The surface that this binder covered on PhoU, a phosphate-specific transport system accessory protein from Deinococcaceae, was built from helices and mixed nonpolar side chains with charged ones, notably glutamates. All the structures and outcomes described here were predicted by a model, and none was measured.

Target sequence: MRDQLEHSIQDIKAGFLRMLSINLEQLTLVQKGLITKNFHHLSEHAKKLDMEVDQLEHDLETMCLTAIALHQPVAGDLRFIVLVLKSLTDAERIGDYAVHVATDLEQVAGTITSGFYSDIQPLVSKLTEMMETLAYGFAEKSLRSVKDLQEMDLEVDAFYEQLQRSTLTRIMEDLRMTSSALKLTRLARSFERLGDHMVNISERIYYWITGKAFDKALSQNH

Starting sequence of the 86-residue minibinder: MRLRFVKVILRNINDPAAEEFLEELEKSAGDEDAALEKLARFADAQIRKFESSDDDDDDDDDDDDERKTILFRYKVLLAVARAFLV

Folding the sequences together gives this model.
Amino acid sequence: MRDQLEHSIQDIKAGFLRMLSINLEQLTLVQKGLITKNFHHLSEHAKKLDMEVDQLEHDLETMCLTAIALHQPVAGDLRFIVLVLKSLTDAERIGDYAVHVATDLEQVAGTITSGFYSDIQPLVSKLTEMMETLAYGFAEKSLRSVKDLQEMDLEVDAFYEQLQRSTLTRIMEDLRMTSSALKLTRLARSFERLGDHMVNISERIYYWITGKAFDKALSQNH
Amino acid sequence: MRLRFVKVILRNINDPAAEEFLEELEKSAGDEDAALEKLARFADAQIRKFESSDDDDDDDDDDDDERKTILFRYKVLLAVARAFLV
Repeated sequence: MRDQLEHSIQDIKAGFLRMLSINLEQLTLVQKGLITKNFHHLSEHAKKLDMEVDQLEHDLETMCLTAIALHQPVAGDLRFIVLVLKSLTDAERIGDYAVHVATDLEQVAGTITSGFYSDIQPLVSKLTEMMETLAYGFAEKSLRSVKDLQEMDLEVDAFYEQLQRSTLTRIMEDLRMTSSALKLTRLARSFERLGDHMVNISERIYYWITGKAFDKALSQNH
Repeated sequence: MRLRFVKVILRNINDPAAEEFLEELEKSAGDEDAALEKLARFADAQIRKFESSDDDDDDDDDDDDERKTILFRYKVLLAVARAFLV
């Protein structure tokens, strides 16, 4: 029955939106830790949230495969289910990187000056905004949100590059800062990877909305 | 636990009205669907409030960016709440 497929699609949509909401909670946890400079139990909280992401990944994969097997969806319904199925890995990776960041921050607490944390706070703020934009674009089928997220990723990339230059300057000014600067660079790389996974999901949302693959290469005038 | 997820979004809005609503929401016990419907109505009202405050005066660009961020976060809240009610 077509009503059963529509019910399955609504359940999959709510489930994936719940998964994205946990990813937002993970980023919010890290952001709060940086603002307050309080990393107590940060990795423990991040791991608990990541266990929920992992469980949702398994449940949603089953739901997507079951819907395909039972209802043999076509056209836009199939594109939606494939969007979710392929994006489960990206959302799981966001969770993994959130745990890595939380663990690294907790381990380096008290060994890095507060200035280093302030250097990465704008990056985390932008990633949180990107996650919010991604959730909205998925929930509302907003092509504008997908395009805005692509622009935000350019800002993340630019900030990451600026952080790398600032880190090199700090090392050249004082070689004793090398260990701290390298840890900060590793943290920033994890944040950049988070952004990449959000972009991957947004490109699949674009395909869902338009039926066309997102093609960055044409916009770059190669 | 749908309410938990929308409460994360609500805390991120950084607007006094959202903070007051969150406090009221945490005090009430009850049906999760009723709470989500109330939250959706609240978000919709705040969106209309912020959109009706069309201020073309450019006295402070930082204030305009903050208002746009708050407005968008209310839109995220509404979209997620409605998706959970389906």

The binder met this surface mainly with its first and fourth helices. On helix 1, R4 paired with target E25 and E52, F5 lay against target R18, S21 and I22, V8 rested on target E25, and N12 hydrogen-bonded to target T28. On helix 4, F72, K75, V76 and A79 gathered around target Y136, R73 paired with target E132, and V80 and F84 reached target L17 and R18, respectively. Each variant was made from the working design, the best up to that point, and compared with it.

With R4P, predicted binding went down. The arginine had formed salt bridges from helix 1 to target E25 and E52, and the proline variant could not be docked with confidence. Proline has no charge to offer these carboxylates and can distort a helix, so either effect may have contributed. R4 stayed.

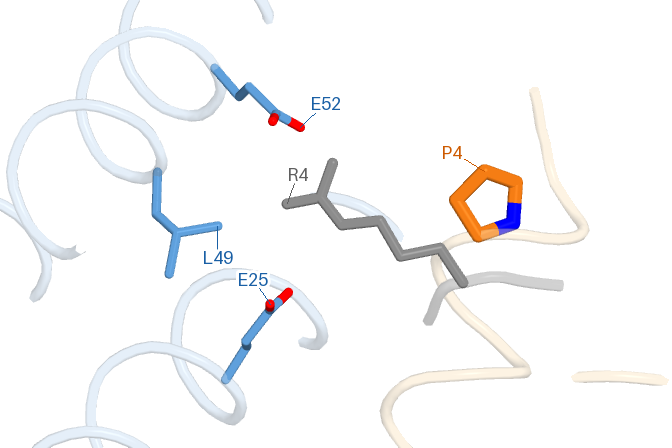
R4P near target E25, L49 and E52, with the old side chain in gray, the new one in orange and target residues in blue. In every panel, a dashed line is a polar contact in that particular model; the description keeps to bonds found in a majority of the models.

The N12R form of the binder was predicted to grip the target far more tightly. Asparagine had offered a hydrogen bond to target T28. Arginine kept that bond, added others to target Q31 and T128, lay against target L24 and formed a salt bridge with target E132. Its length probably let it cover nonpolar surface while delivering a charged tip to polar groups beyond asparagine's reach. This became the working design.

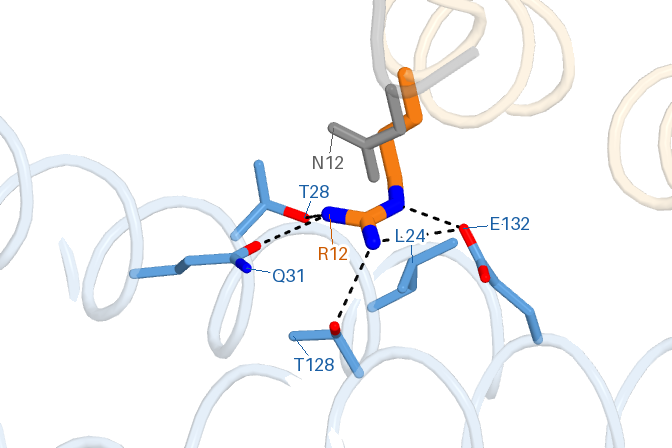
N12R with target L24, T28, Q31, T128 and E132.

The computed outcome of R4Y was a large loss of binding. Tyrosine leaned on target I22 and hydrogen-bonded to target E25, but the salt bridges to E25 and E52 were gone. Binder F5 also traded target R18 and I22 for L17, and binder V86 left target Q10. Taken with the proline result, this suggested that the acidic pair needed a positive partner, and R4 was kept.

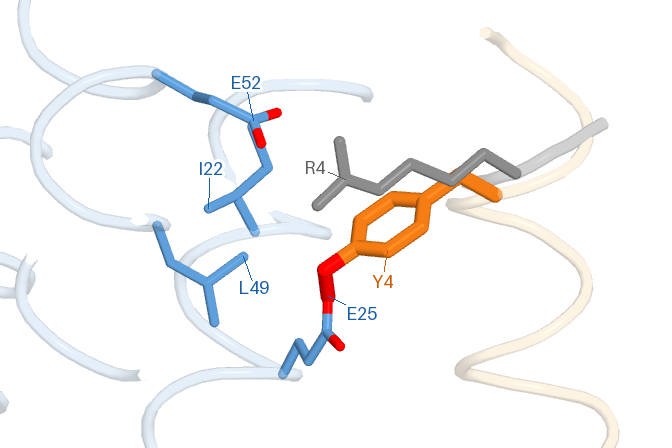
R4Y with target I22, E25, L49 and E52.

For R73Y together with V76I, modelled binding fell steeply. On helix 4, R73 had lain against target E132 and formed a salt bridge with it, while V76 had rested on target Y136. The variant had no reliable placement, so its new contacts could not be read. Lost charge and extra bulk were both plausible causes, and neither substitution was retained.

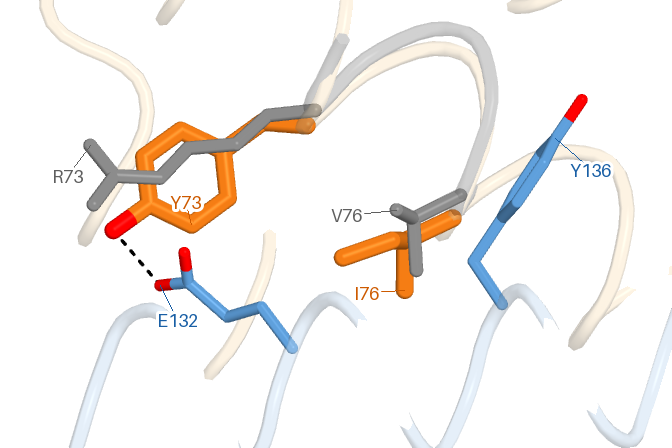
R73Y and V76I with target E132 and Y136.

The form carrying V8Q and R73Y was expected to hold the target far less tightly. Binder V8 had sat against target L24 and E25, where glutamine would be longer and more polar, and tyrosine again removed the charge facing target E132. The binding mode was uncertain. Because R73Y came along, the result said little about V8Q itself, and both were dropped.

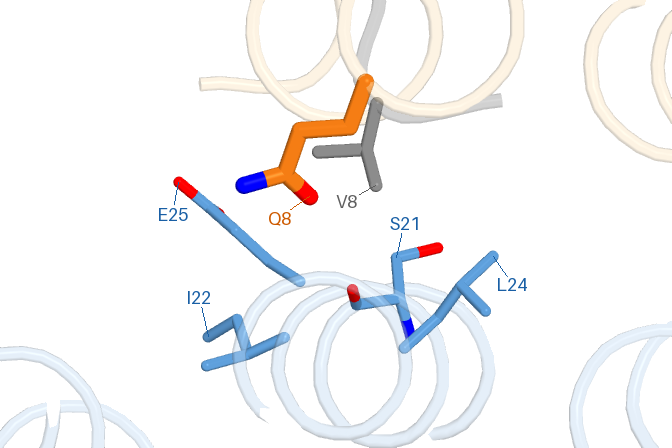
V8Q with target S21, I22, L24 and E25, the variant laid onto the earlier design's pose.

The predicted result of A79Y was a severe loss of binding. The alanine's methyl group had fitted against target Y136 and E140, and with tyrosine the model found no convincing arrangement of the complex. Helix 4 probably ran too close to the target here to accommodate a ring. The alanine remained.

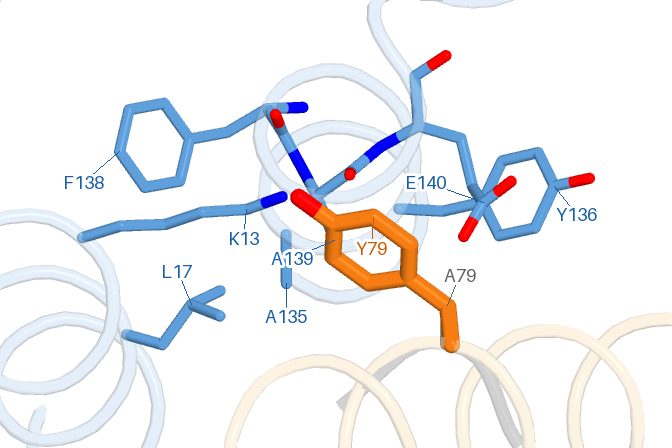
A79Y with target K13, L17, A135, Y136, F138, A139 and E140, the variant laid onto the earlier design's pose.

With R73H, computed binding dropped sharply. Histidine is shorter than arginine and mostly uncharged at neutral pH, making it a poor replacement in the salt bridge with target E132, and the docking was again unreliable. This variant isolated the position and, in agreement with both R73Y variants, pointed to a need for a long, positive side chain. R73 was retained.

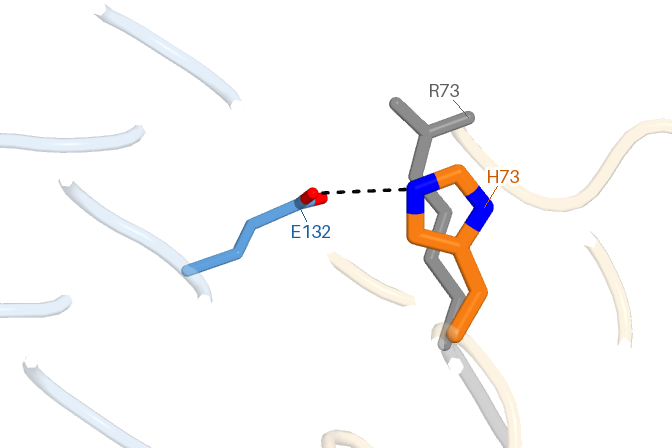
R73H with target E132.

The form with I9V and V80I was predicted to grip the target about as tightly as the working design. Binder residue 9 only grazed target L24, whether isoleucine or valine. Binder residue 80 had brushed target L17, and as isoleucine it also brushed target S21. These conservative exchanges left marginal contacts marginal, and neither was carried forward.

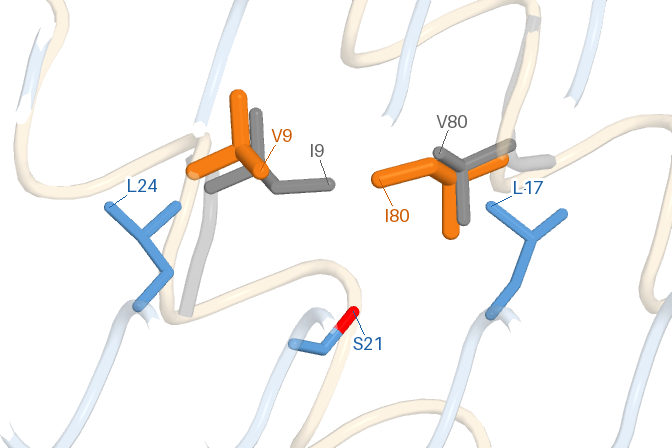
V80I and I9V with target L17, S21 and L24.

The modelled outcome of F5D with A79R was a large loss of binding. Binder F5 had covered target R18, S21 and I22, and binder A79 had sat against target Y136 and E140. No trustworthy complex emerged. Arginine might have been expected to suit E140, but like tyrosine it may have been too large for the space. The pair could not show how much each substitution cost, and both were discarded.

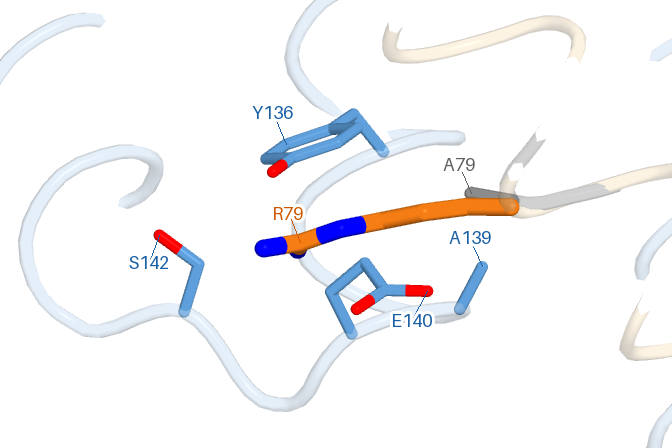
A79R with target Y136, A139, E140 and S142, the variant laid onto the earlier design's pose.

With I9F and A83V, predicted binding went up. On helix 1, isoleucine had scarcely reached target L24, whereas phenylalanine settled against target S21, L24 and A135. On helix 4, alanine had skimmed target K13, A14 and L17, whereas valine sat firmly against them and against target A139. Binder V80 also closed onto target L17, although binder F72 lost its contact with target E132. Both larger side chains appeared to fill loosely occupied space, but their contributions could not be separated. The pair entered the working design.

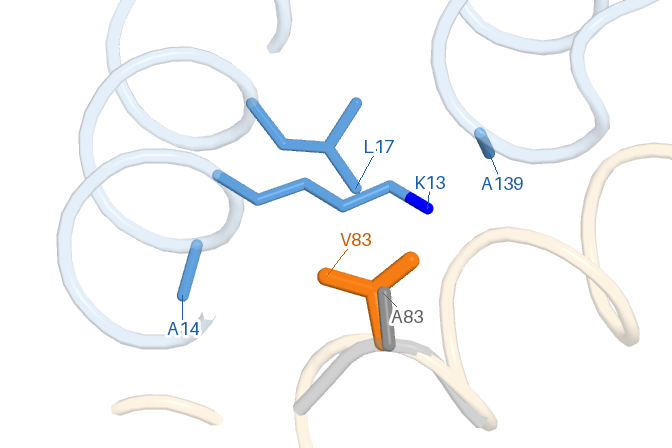
A83V with target K13, A14, L17 and A139.

The R2N form was expected to grip the target about as well as before. Near the start of helix 1, arginine had made only glancing contact with target R18, and asparagine hydrogen-bonded to it. A bond at such a peripheral spot may gain little over one to water. The substitution was not adopted.

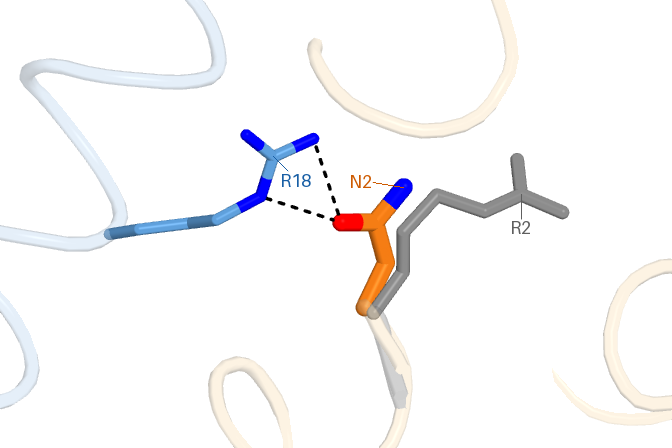
R2N with target R18.

The computed outcome of F5D alone was a loss of binding. Aspartate stayed against target R18, formed a salt bridge with it and hydrogen-bonded to target S21, but gave up the ring's packing on target S21 and I22. The new polar bonds apparently did not repay the loss of nonpolar cover and the cost of stripping water from a carboxylate. F5 stayed.

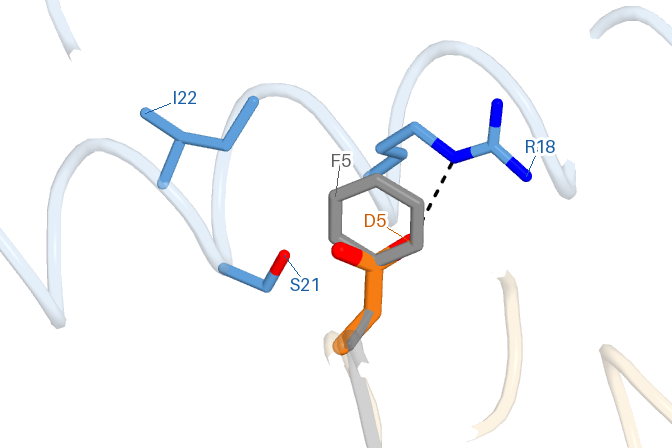
F5D with target R18, S21 and I22.

With F72Y, modelled binding held roughly level. Either ring lay against target T133 and Y136 from helix 4, and the added hydroxyl made no evident new bond. The shared aromatic ring seemed to do the work, and the working design kept phenylalanine.

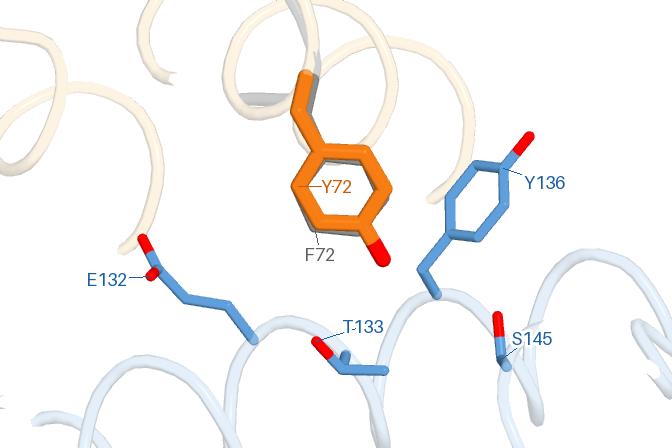
F72Y with target E132, T133, Y136 and S145.

The A81T form was predicted to hold the target about equally well. Although this position lay on helix 4, neither alanine nor threonine made lasting contact with the target, which probably explained the indifference. The substitution was left out.

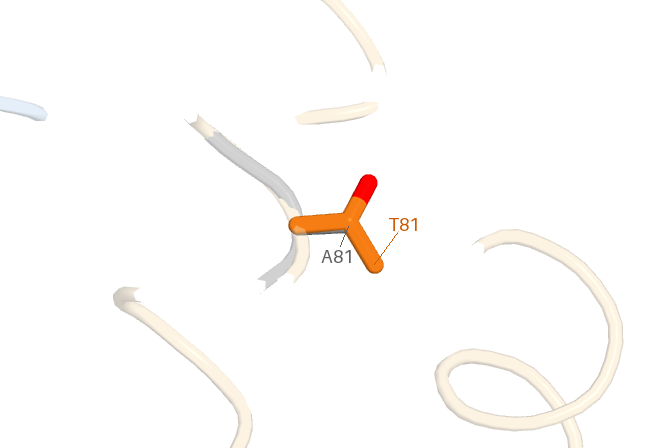
A81T, with no target residue close enough to be drawn.

The expected outcome of V6A with V86A was no real change in binding. Binder residue 6, on helix 1, stayed clear of the target in both forms. In the binder's terminal loop, alanine rested on target Q10 as valine had, suggesting that the extra methyl groups mattered little. Neither substitution was kept.

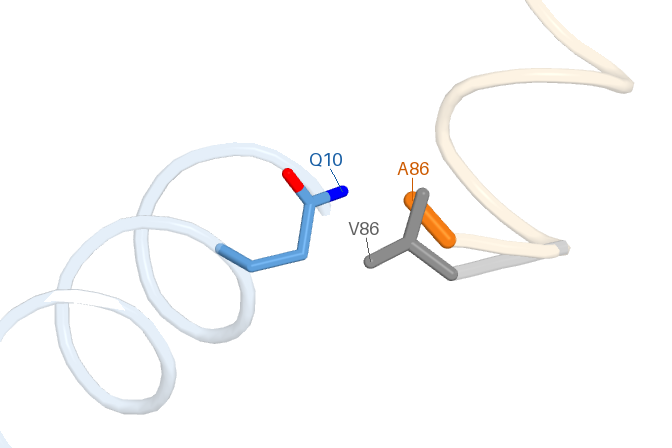
V86A with target Q10.

The best design overall therefore carried N12R, I9F and A83V. It was predicted to bind far better than the starting design, with a confidently modelled interface.

Final sequence: MRLRFVKVFLRRINDPAAEEFLEELEKSAGDEDAALEKLARFADAQIRKFESSDDDDDDDDDDDDERKTILFRYKVLLAVARVFLV

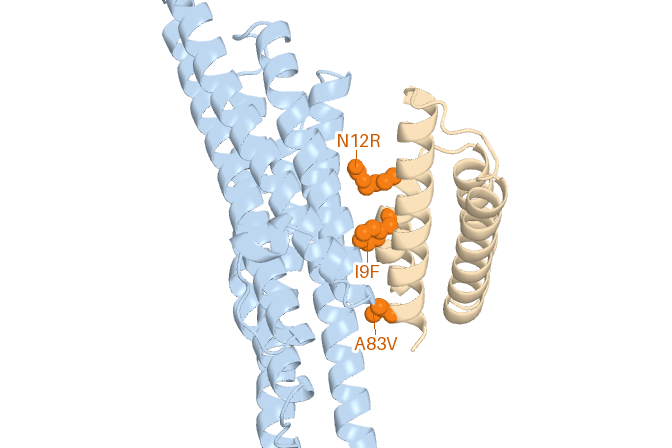
The whole final complex, with the target in pale blue, the binder in pale orange and the side chains that differ from the start as orange spheres.

On this target, the predictions favored long, positive side chains facing the glutamates: binder R4 against target E25 and E52, and binder R12 and R73 against target E132, with R12 also bonding to target T28, Q31 and T128. Among these they favored nonpolar packing, with binder F5 over target R18, S21 and I22, and, as a pair, binder F9 near target L24 and A135 and binder V83 near target A14, L17 and A139. Around target Y136, they favored a small residue at binder position 79 and accepted either phenylalanine or tyrosine at 72. Binder V8, V76, V80 and F84 added packing, though their individual importance was not established, while positions 2, 6, 81 and 86 tolerated the substitutions tried. The changes to avoid, by these predictions, were removing the charge at binder position 4 or 73, adding bulk at 79, and exchanging the ring at 5 for an acid, even one that made a salt bridge.